# Editing a minibinder against a head decoration protein

An arginine on a strand of the target, the head decoration protein from Pseudomonadota, met the starting binder through salt bridges, side-chain packing and a backbone hydrogen bond. That binder was a helical miniprotein of 76 residues.

Target sequence: MNIQREPMHAGEFLLSEGAGTISREAINVSAGPALEPGQILGLVTSTGEFAPYNPTAEDGSENAQAILFGPLSTSDIVRRGRAVVRLAEVSEAHLTGLDLAAEKALAAHNVIVR

Starting binder: SREREYYVYDTEQRFLEENMPKMSEEEIEVYDRMMDEMDDPEVMERLVELPTDEELEEVMRKMLEETREEVRRERQ

Predicted starting complex, target first:
Amino acid sequence: MNIQREPMHAGEFLLSEGAGTISREAINVSAGPALEPGQILGLVTSTGEFAPYNPTAEDGSENAQAILFGPLSTSDIVRRGRAVVRLAEVSEAHLTGLDLAAEKALAAHNVIVR
Amino acid sequence: SREREYYVYDTEQRFLEENMPKMSEEEIEVYDRMMDEMDDPEVMERLVELPTDEELEEVMRKMLEETREEVRRERQ
Repeated sequence: MNIQREPMHAGEFLLSEGAGTISREAINVSAGPALEPGQILGLVTSTGEFAPYNPTAEDGSENAQAILFGPLSTSDIVRRGRAVVRLAEVSEAHLTGLDLAAEKALAAHNVIVR
Repeated sequence: SREREYYVYDTEQRFLEENMPKMSEEEIEVYDRMMDEMDDPEVMERLVELPTDEELEEVMRKMLEETREEVRRERQ
């Protein structure tokens, strides 16, 4: 059987969010491979860029702070994107990189994993 | 529907990546304005009603041209 995974679409992980634009922000994302919507992100403090959440990092990205809203292509330079950063309910099944620490950190920003 | 709205957002992100490869301060401002337009319910309602991808991308191209001109004028 040949199983093809359909790509995650922008906002597919998002169950609810605050009114207007309060839940989403424009962000810079570090150069790197393509990322799908639902990628959990942490902020690299020296650059101010978001990168994939990495619980063993020491650069700030070990702290989950945001969830990538739309897809990003592979790039060798910084990328501009959007992320959910507060006041939202999100689907556990559609998140990339989720662990207990990330769920707790996101909850501190009122981003509730369901 | 929200699914159609997210499809429009997904399409715009790909469109902007193809048409805005550089991340200068000017282009970041253009990007942010384009994305803020998508958060305007009146704009989104009009975009989700467009029947084809070609019409959607044509509107986005016009929005991008206008936004670039606006930002450039304001930065003079």

The arginine was target Arg82. It and nearby Arg80 faced binder helix 2, while helix 1 lay along the target's loops. All structures and binding changes described here were computed, and none was measured.

## Step 1: Arg2 to Met, Tyr9 to Phe, Glu17 to Asn, Ile28 to Tyr

In binder helix 1, Arg2 grazed target Leu14, Tyr9 rested against target Ala10 and Phe69, and Glu17 hydrogen-bonded to target Ser73. In helix 2, Ile28 leaned on target Arg80. Once edited, the binder was predicted to bind far more loosely. It could not be placed reliably, and no single edit could be blamed.

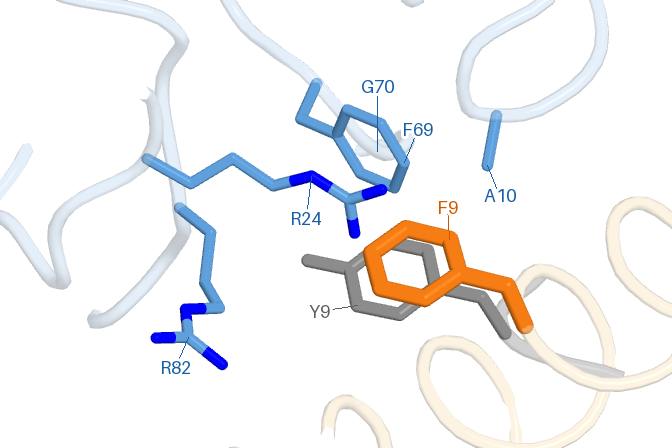
Tyr9 to Phe is overlaid on the earlier pose, old side chain gray and new orange, with target Ala10, Phe69 and Arg82 in blue. These views use one predicted model apiece and draw its polar contacts as dashes; some don't hold up in repeat predictions, and the text doesn't count them.

## Step 2: Tyr6 to Lys, Tyr31 to Asn, Asp32 to Tyr, Asp39 to Glu

Binder Tyr6 covered target Gly11, and binder Tyr31 lay against target Arg80 and Gly81. Both aspartates, in helix 2, paired with target arginines. Predicted affinity decreased sharply relative to the running best. No dependable pose emerged, perhaps because aromatic packing and charge pairing were disturbed together.

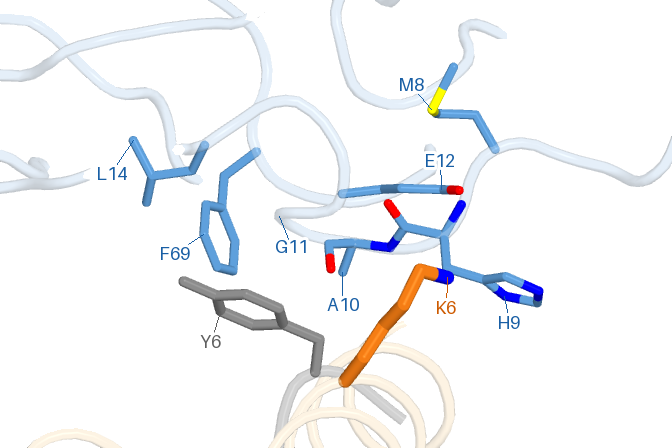
Tyr6 to Lys is overlaid on the earlier pose near target Gly11, Leu14 and Phe69.

## Step 3: Ile28 to Gln

Binder Ile28 offered target Arg80 a nonpolar surface. With glutamine in place, modelled binding was about the same, and the edit was not kept. Gln28 preserved the packing and added a hydrogen bond to that arginine, which may only have repaid the cost of removing water from polar groups.

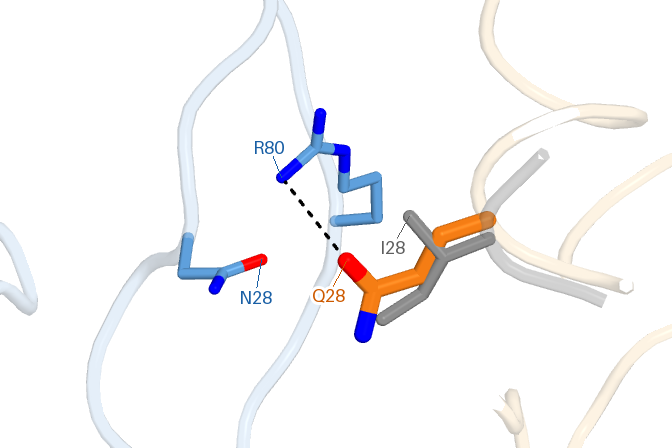
Ile28 to Gln appears beside target Asn28 and Arg80.

## Step 4: Met23 to Glu

Met23, in the loop between the binder's first two helices, also touched target Arg80. When glutamate was introduced, binding was predicted to weaken. The pose was uncertain, but lost packing may have mattered in this design, and a nearby arginine did not guarantee a useful salt bridge.

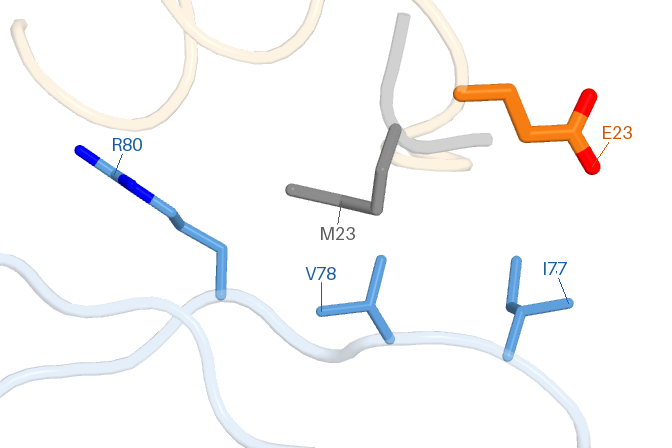
Met23 to Glu appears near target Ile77, Val78 and Arg80.

## Step 5: Asp39 to Pro

Binder Asp39 touched target Thr21 and formed salt bridges with target Arg24 and Arg82. Against the running best, proline lost heavily on predicted binding and left no trustworthy pose. Lacking both a charge and a backbone amide hydrogen, it probably broke the bridges and disturbed helix 2.

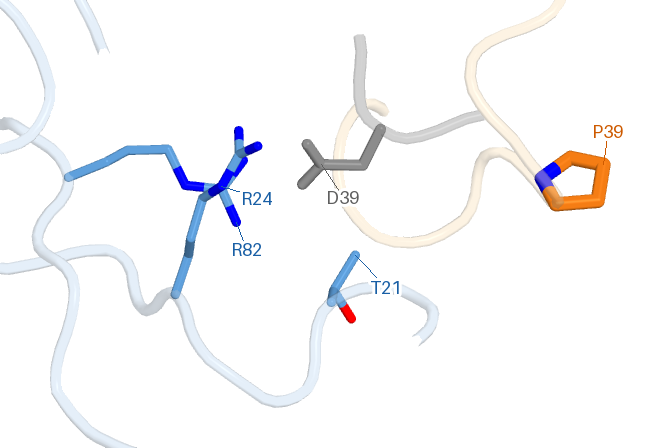
Asp39 to Pro is overlaid on the earlier pose by target Thr21, Arg24 and Arg82.

## Step 6: Tyr9 to Gln, Asp10 to Asn, Glu17 to Tyr, Asp39 to Ser

Binder Tyr9 contacted target Ala10 and Phe69, binder Asp10 and Glu17 hydrogen-bonded to target His9 and Ser73 respectively, and binder Asp39 bridged target arginines. Together the edits badly hurt computed binding. The binder's position was unresolved, and the missing charge at position 39 was only one plausible cause.

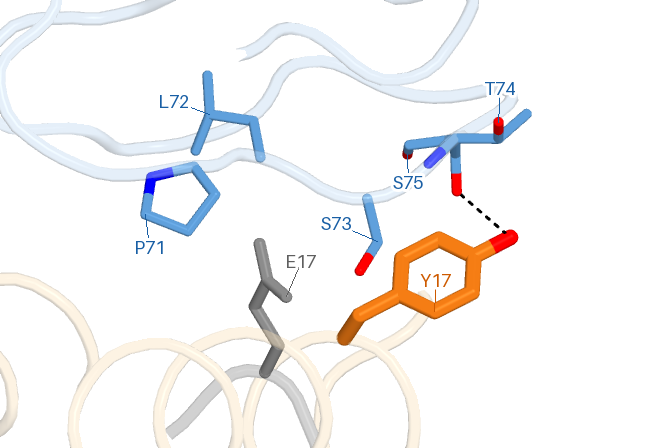
Glu17 to Tyr appears with target Pro71, Leu72 and Ser73.

## Step 7: Asp39 to Leu

This edit removed the binder carboxylate paired with target Arg24 and Arg82. Once it was made, the binder was expected to bind more loosely. Leu39 only brushed those arginines and target Phe69. Elsewhere, binder Met20 gained packing, but binder Asp10, Gln13 and Met23 lost contacts. Since leucine suits helices, the missing charge was the likelier explanation.

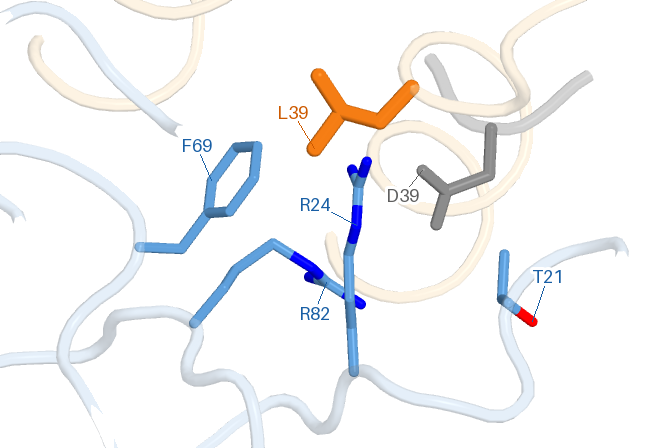
Asp39 to Leu appears among target Thr21, Arg24, Phe69 and Arg82.

## Step 8: Glu17 to Met

Binder Glu17 hydrogen-bonded to the backbone and side chain of target Ser73. Predicted affinity increased with methionine, and this variant became the running best. Met17 settled against target Leu72, Ser73 and Arg79, while binder Gln13 also reached target Leu72. A flexible nonpolar side chain apparently gained more here than hydrogen bonds competing with water.

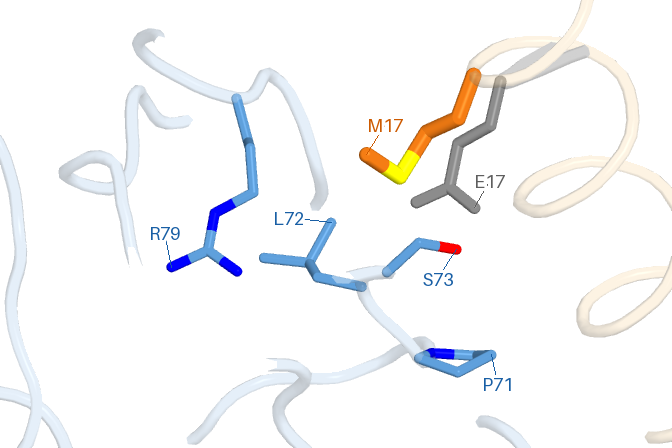
Glu17 to Met appears beside target Pro71, Leu72, Ser73 and Arg79.

## Step 9: Glu12 to Phe, Gln13 to Lys, Ile28 to Lys

In binder helix 1, Glu12 paired with target Arg82, and Gln13 touched target Pro71, Leu72 and the Arg80 backbone. Binder Ile28 also contacted target Arg80. With these edits in place, modelled binding was far weaker, with no reliable pose. Removing an acid and adding lysines near arginines may have turned attraction into repulsion.

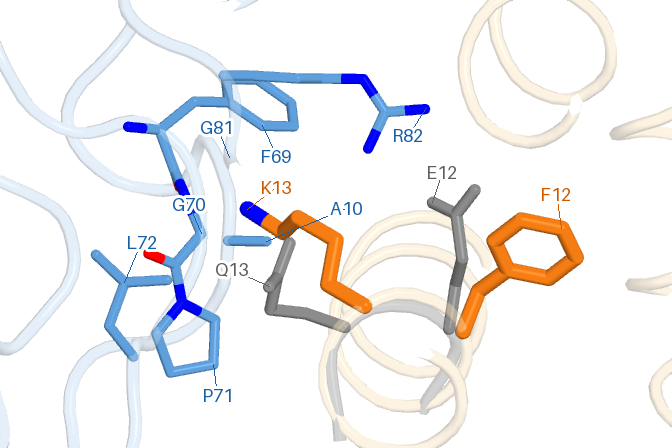
Gln13 to Lys and Glu12 to Phe are overlaid on the earlier pose near target Pro71, Leu72 and Arg82.

## Step 10: Met23 to Asp, Ile28 to Gln, Met35 to Phe, Glu49 to Ser

Binder Met23 touched target Val78 and, like binder Ile28, target Arg80. Met35 in helix 2 lay over target Gly81 and Arg82, while Glu49 in helix 3 had no lasting contact. When the edits were introduced, binding was predicted to improve, and all were carried forward.

Phe35 spread across target Ala26, Arg80, Gly81 and Arg82, keeping the backbone hydrogen bond to Arg82. Binder Asp23 and Ser49 held no steady contact, and Gln28 skimmed target Ile77. The pose shifted, bringing binder Arg2 to target Glu17 and separating binder Glu12 from target Arg82. Small alanine and glycine residues plausibly left room for a ring, though its contribution was not isolated.

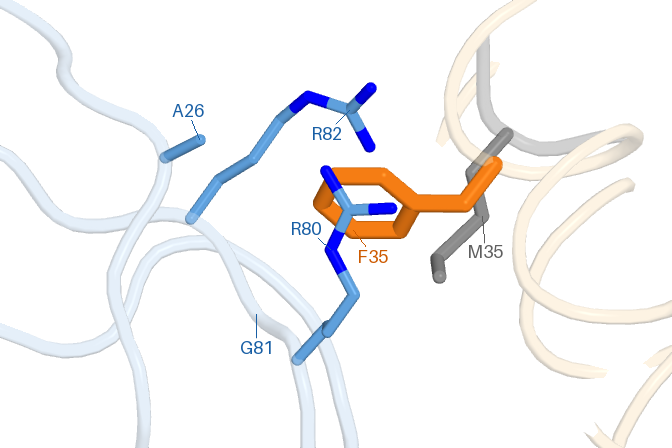
Met35 to Phe appears by target Ala26, Arg80, Gly81 and Arg82, with the old binder overlaid on the new pose.

## Step 11: Arg2 to Lys, Glu5 to His, Gln13 to Val

Binder Arg2 engaged target Glu17 and the Gly18 and Gly20 backbones, binder Glu5 paired with target Arg24, and binder Gln13 touched target Pro71. Against the running best, the variant was predicted to lose by a wide margin. Its placement was uncertain. Lysine may not have reproduced arginine's hydrogen bonds, and histidine lacked glutamate's negative charge.

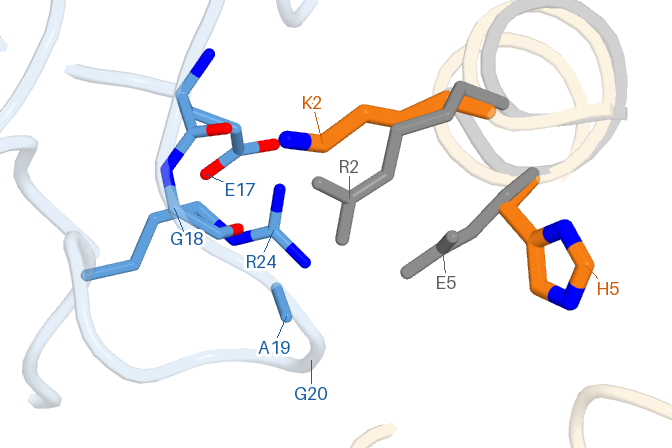
Arg2 to Lys and Glu5 to His are overlaid on the earlier pose near target Glu17, Gly18, Gly20 and Arg24.

## Step 12: Tyr7 to Glu, Glu37 to Arg, Met60 to Ile

These residues, in binder helices 1, 2 and 4, had no persistent target contact. The edits helped computed binding and joined the running best. The replacements made no steady contact either, although binder Tyr31 gained a hydrogen bond to the target Arg80 backbone and binder Tyr6 lost packing against target Glu17. The contacts did not clearly explain the gain.

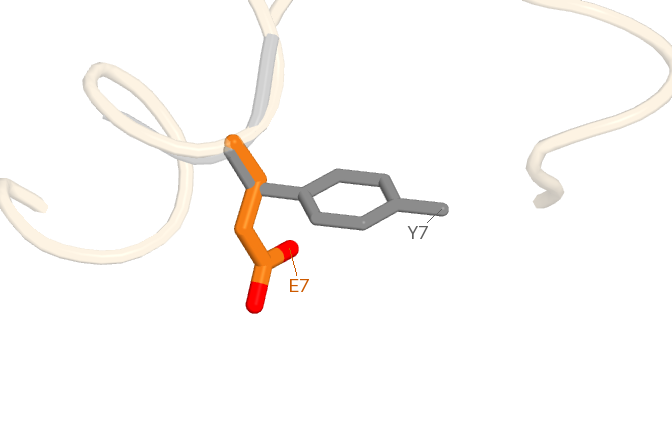
Tyr7 to Glu appears with no target residue close enough to draw.

## Step 13: Asp23 to Met, Phe35 to Met, Arg37 to Glu

Of these binder residues, only Phe35 consistently touched the target, around Ala26 and Gly81. Once the starting residues were restored, the binder was predicted to bind much more loosely. Met35 reached only target Arg82, Met23 grazed target Ile77, and binder Glu5 lost its salt bridge. Losing the ring's coverage seemed the simplest explanation, though the other edits could have contributed.

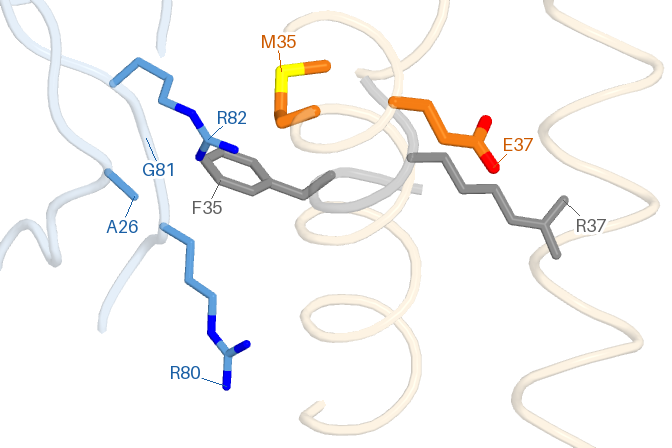
Phe35 to Met and Arg37 to Glu appear with target Ala26, Arg80, Gly81 and Arg82.

## Step 14: Tyr9 to Phe, Asp10 to His, Gln13 to Glu

Binder Tyr9 lay against target Phe69 and Arg82, binder Asp10 touched target His9 and hydrogen-bonded to the Ala10 backbone, and binder Gln13 met target Pro71. Predicted affinity fell steeply, and no convincing pose remained. Bulkier histidine may have fitted poorly against the target loop, among other possible causes.

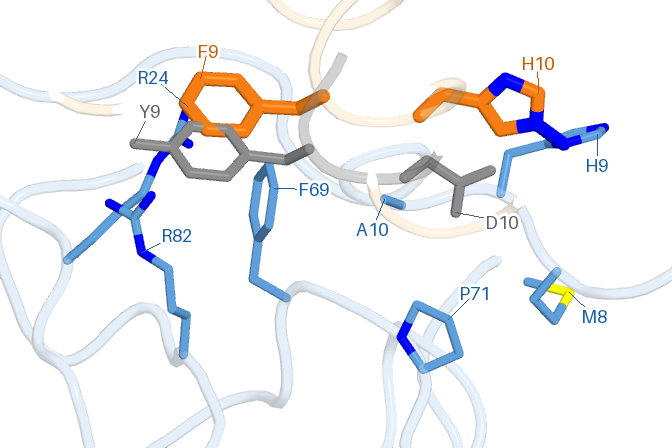
Tyr9 to Phe and Asp10 to His appear near target His9, Ala10, Phe69 and Arg82.

## Step 15: Arg2 to Ala, Met17 to Tyr, Phe35 to Asn

Binder Arg2 paired with target Glu17, binder Met17 covered target Pro71 through Ser73, and binder Phe35 covered the patch around target Gly81. With the edits in place, expected binding was far weaker. In a shifted pose, Tyr17 kept methionine's partners, but Ala2 lost contact and Asn35 touched only target Arg82. The smaller side chains were therefore the likelier causes.

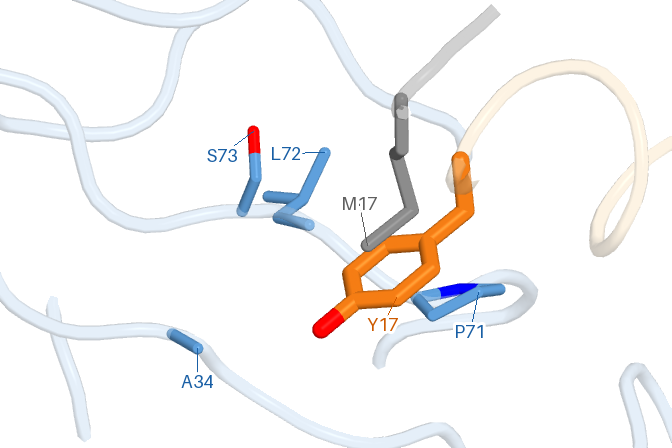
Met17 to Tyr appears beside target Ala34, Pro71, Leu72 and Ser73.

## Step 16: Tyr6 to Phe

Binder Tyr6 nestled against target Gly11, Leu14 and Phe69 and hydrogen-bonded to target Glu17. When its hydroxyl was removed, binding was predicted to weaken. Phe6 kept the packing but lost the bond, and binder Arg2 released the target Gly18 backbone. The hydroxyl thus seemed to help organize this polar cluster.

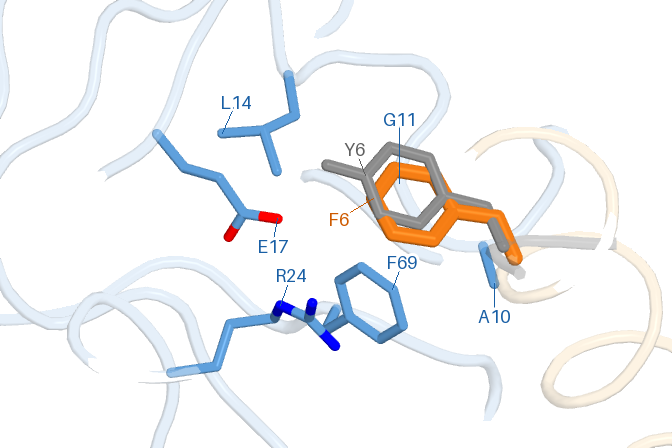
Tyr6 to Phe appears among target Gly11, Leu14, Glu17 and Phe69.

## Step 17: Tyr6 to Ala, Tyr31 to Lys, Phe35 to Tyr

Binder Tyr6 sat against target Gly11, Leu14 and Phe69, while binder Tyr31 and Phe35 engaged the target strand bearing Arg80. Against the running best, the variant lost heavily on modelled binding and had no settled pose. A gap at position 6, repulsion at 31 or crowding at 35 could each have contributed.

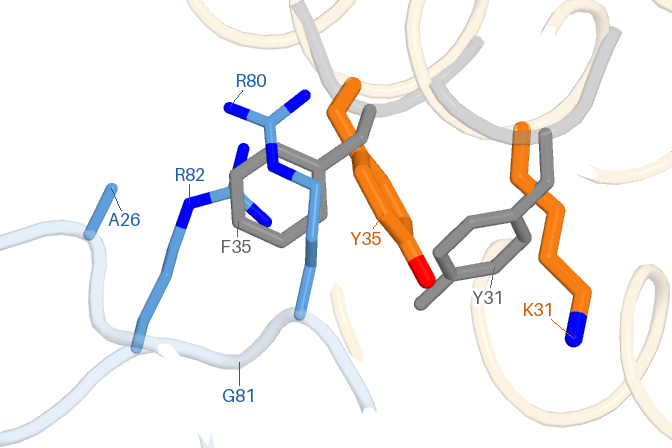
Phe35 to Tyr and Tyr31 to Lys are overlaid on the earlier pose by target Ala26, Arg80, Gly81 and Arg82.

## What this target wanted from a binder

The best design came from step 12 and included the edits of steps 8 and 10. It was predicted to bind far better than the start, with a confidently modelled interface.

Final binder: SREREYEVYDTEQRFLMENMPKDSEEEQEVYDRMFDRMDDPEVMERLVSLPTDEELEEVIRKMLEETREEVRRERQ

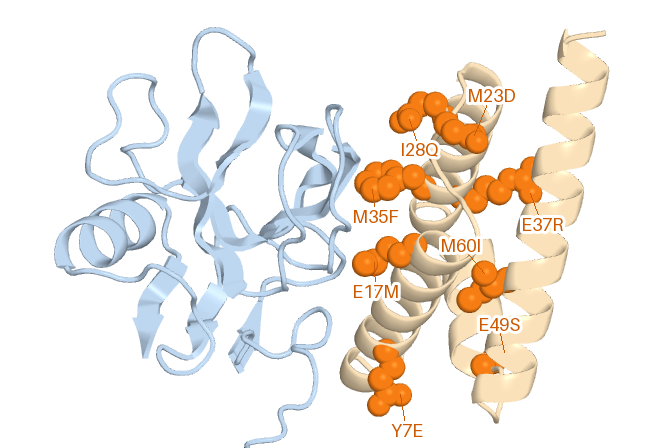
The whole final complex shows the target in pale blue and the binder in pale orange, with side chains changed from the start as orange spheres.

Along binder helix 1, the predictions favored Arg2 and a hydroxyl-bearing Tyr6 facing target Glu17, an acid at position 5 for target Arg24, and a flexible nonpolar Met17 against target Pro71 through Ser73. Binder Tyr9, Asp10 and Gln13 filled out this face but were edited only in groups, and binder Arg14, which paired with target Glu36, was never varied.

Along binder helix 2, they favored Phe35 over target Ala26 and Gly81, Tyr31 bonding to the target backbone, and aspartates at 32, 36 and 39 for target Arg80 and Arg82. Single edits argued against losing the binder's Asp39 charge or Tyr6 hydroxyl. Grouped edits suggested, less directly, avoiding smaller replacements for the interface aromatics and keeping lysines away from the target's arginines.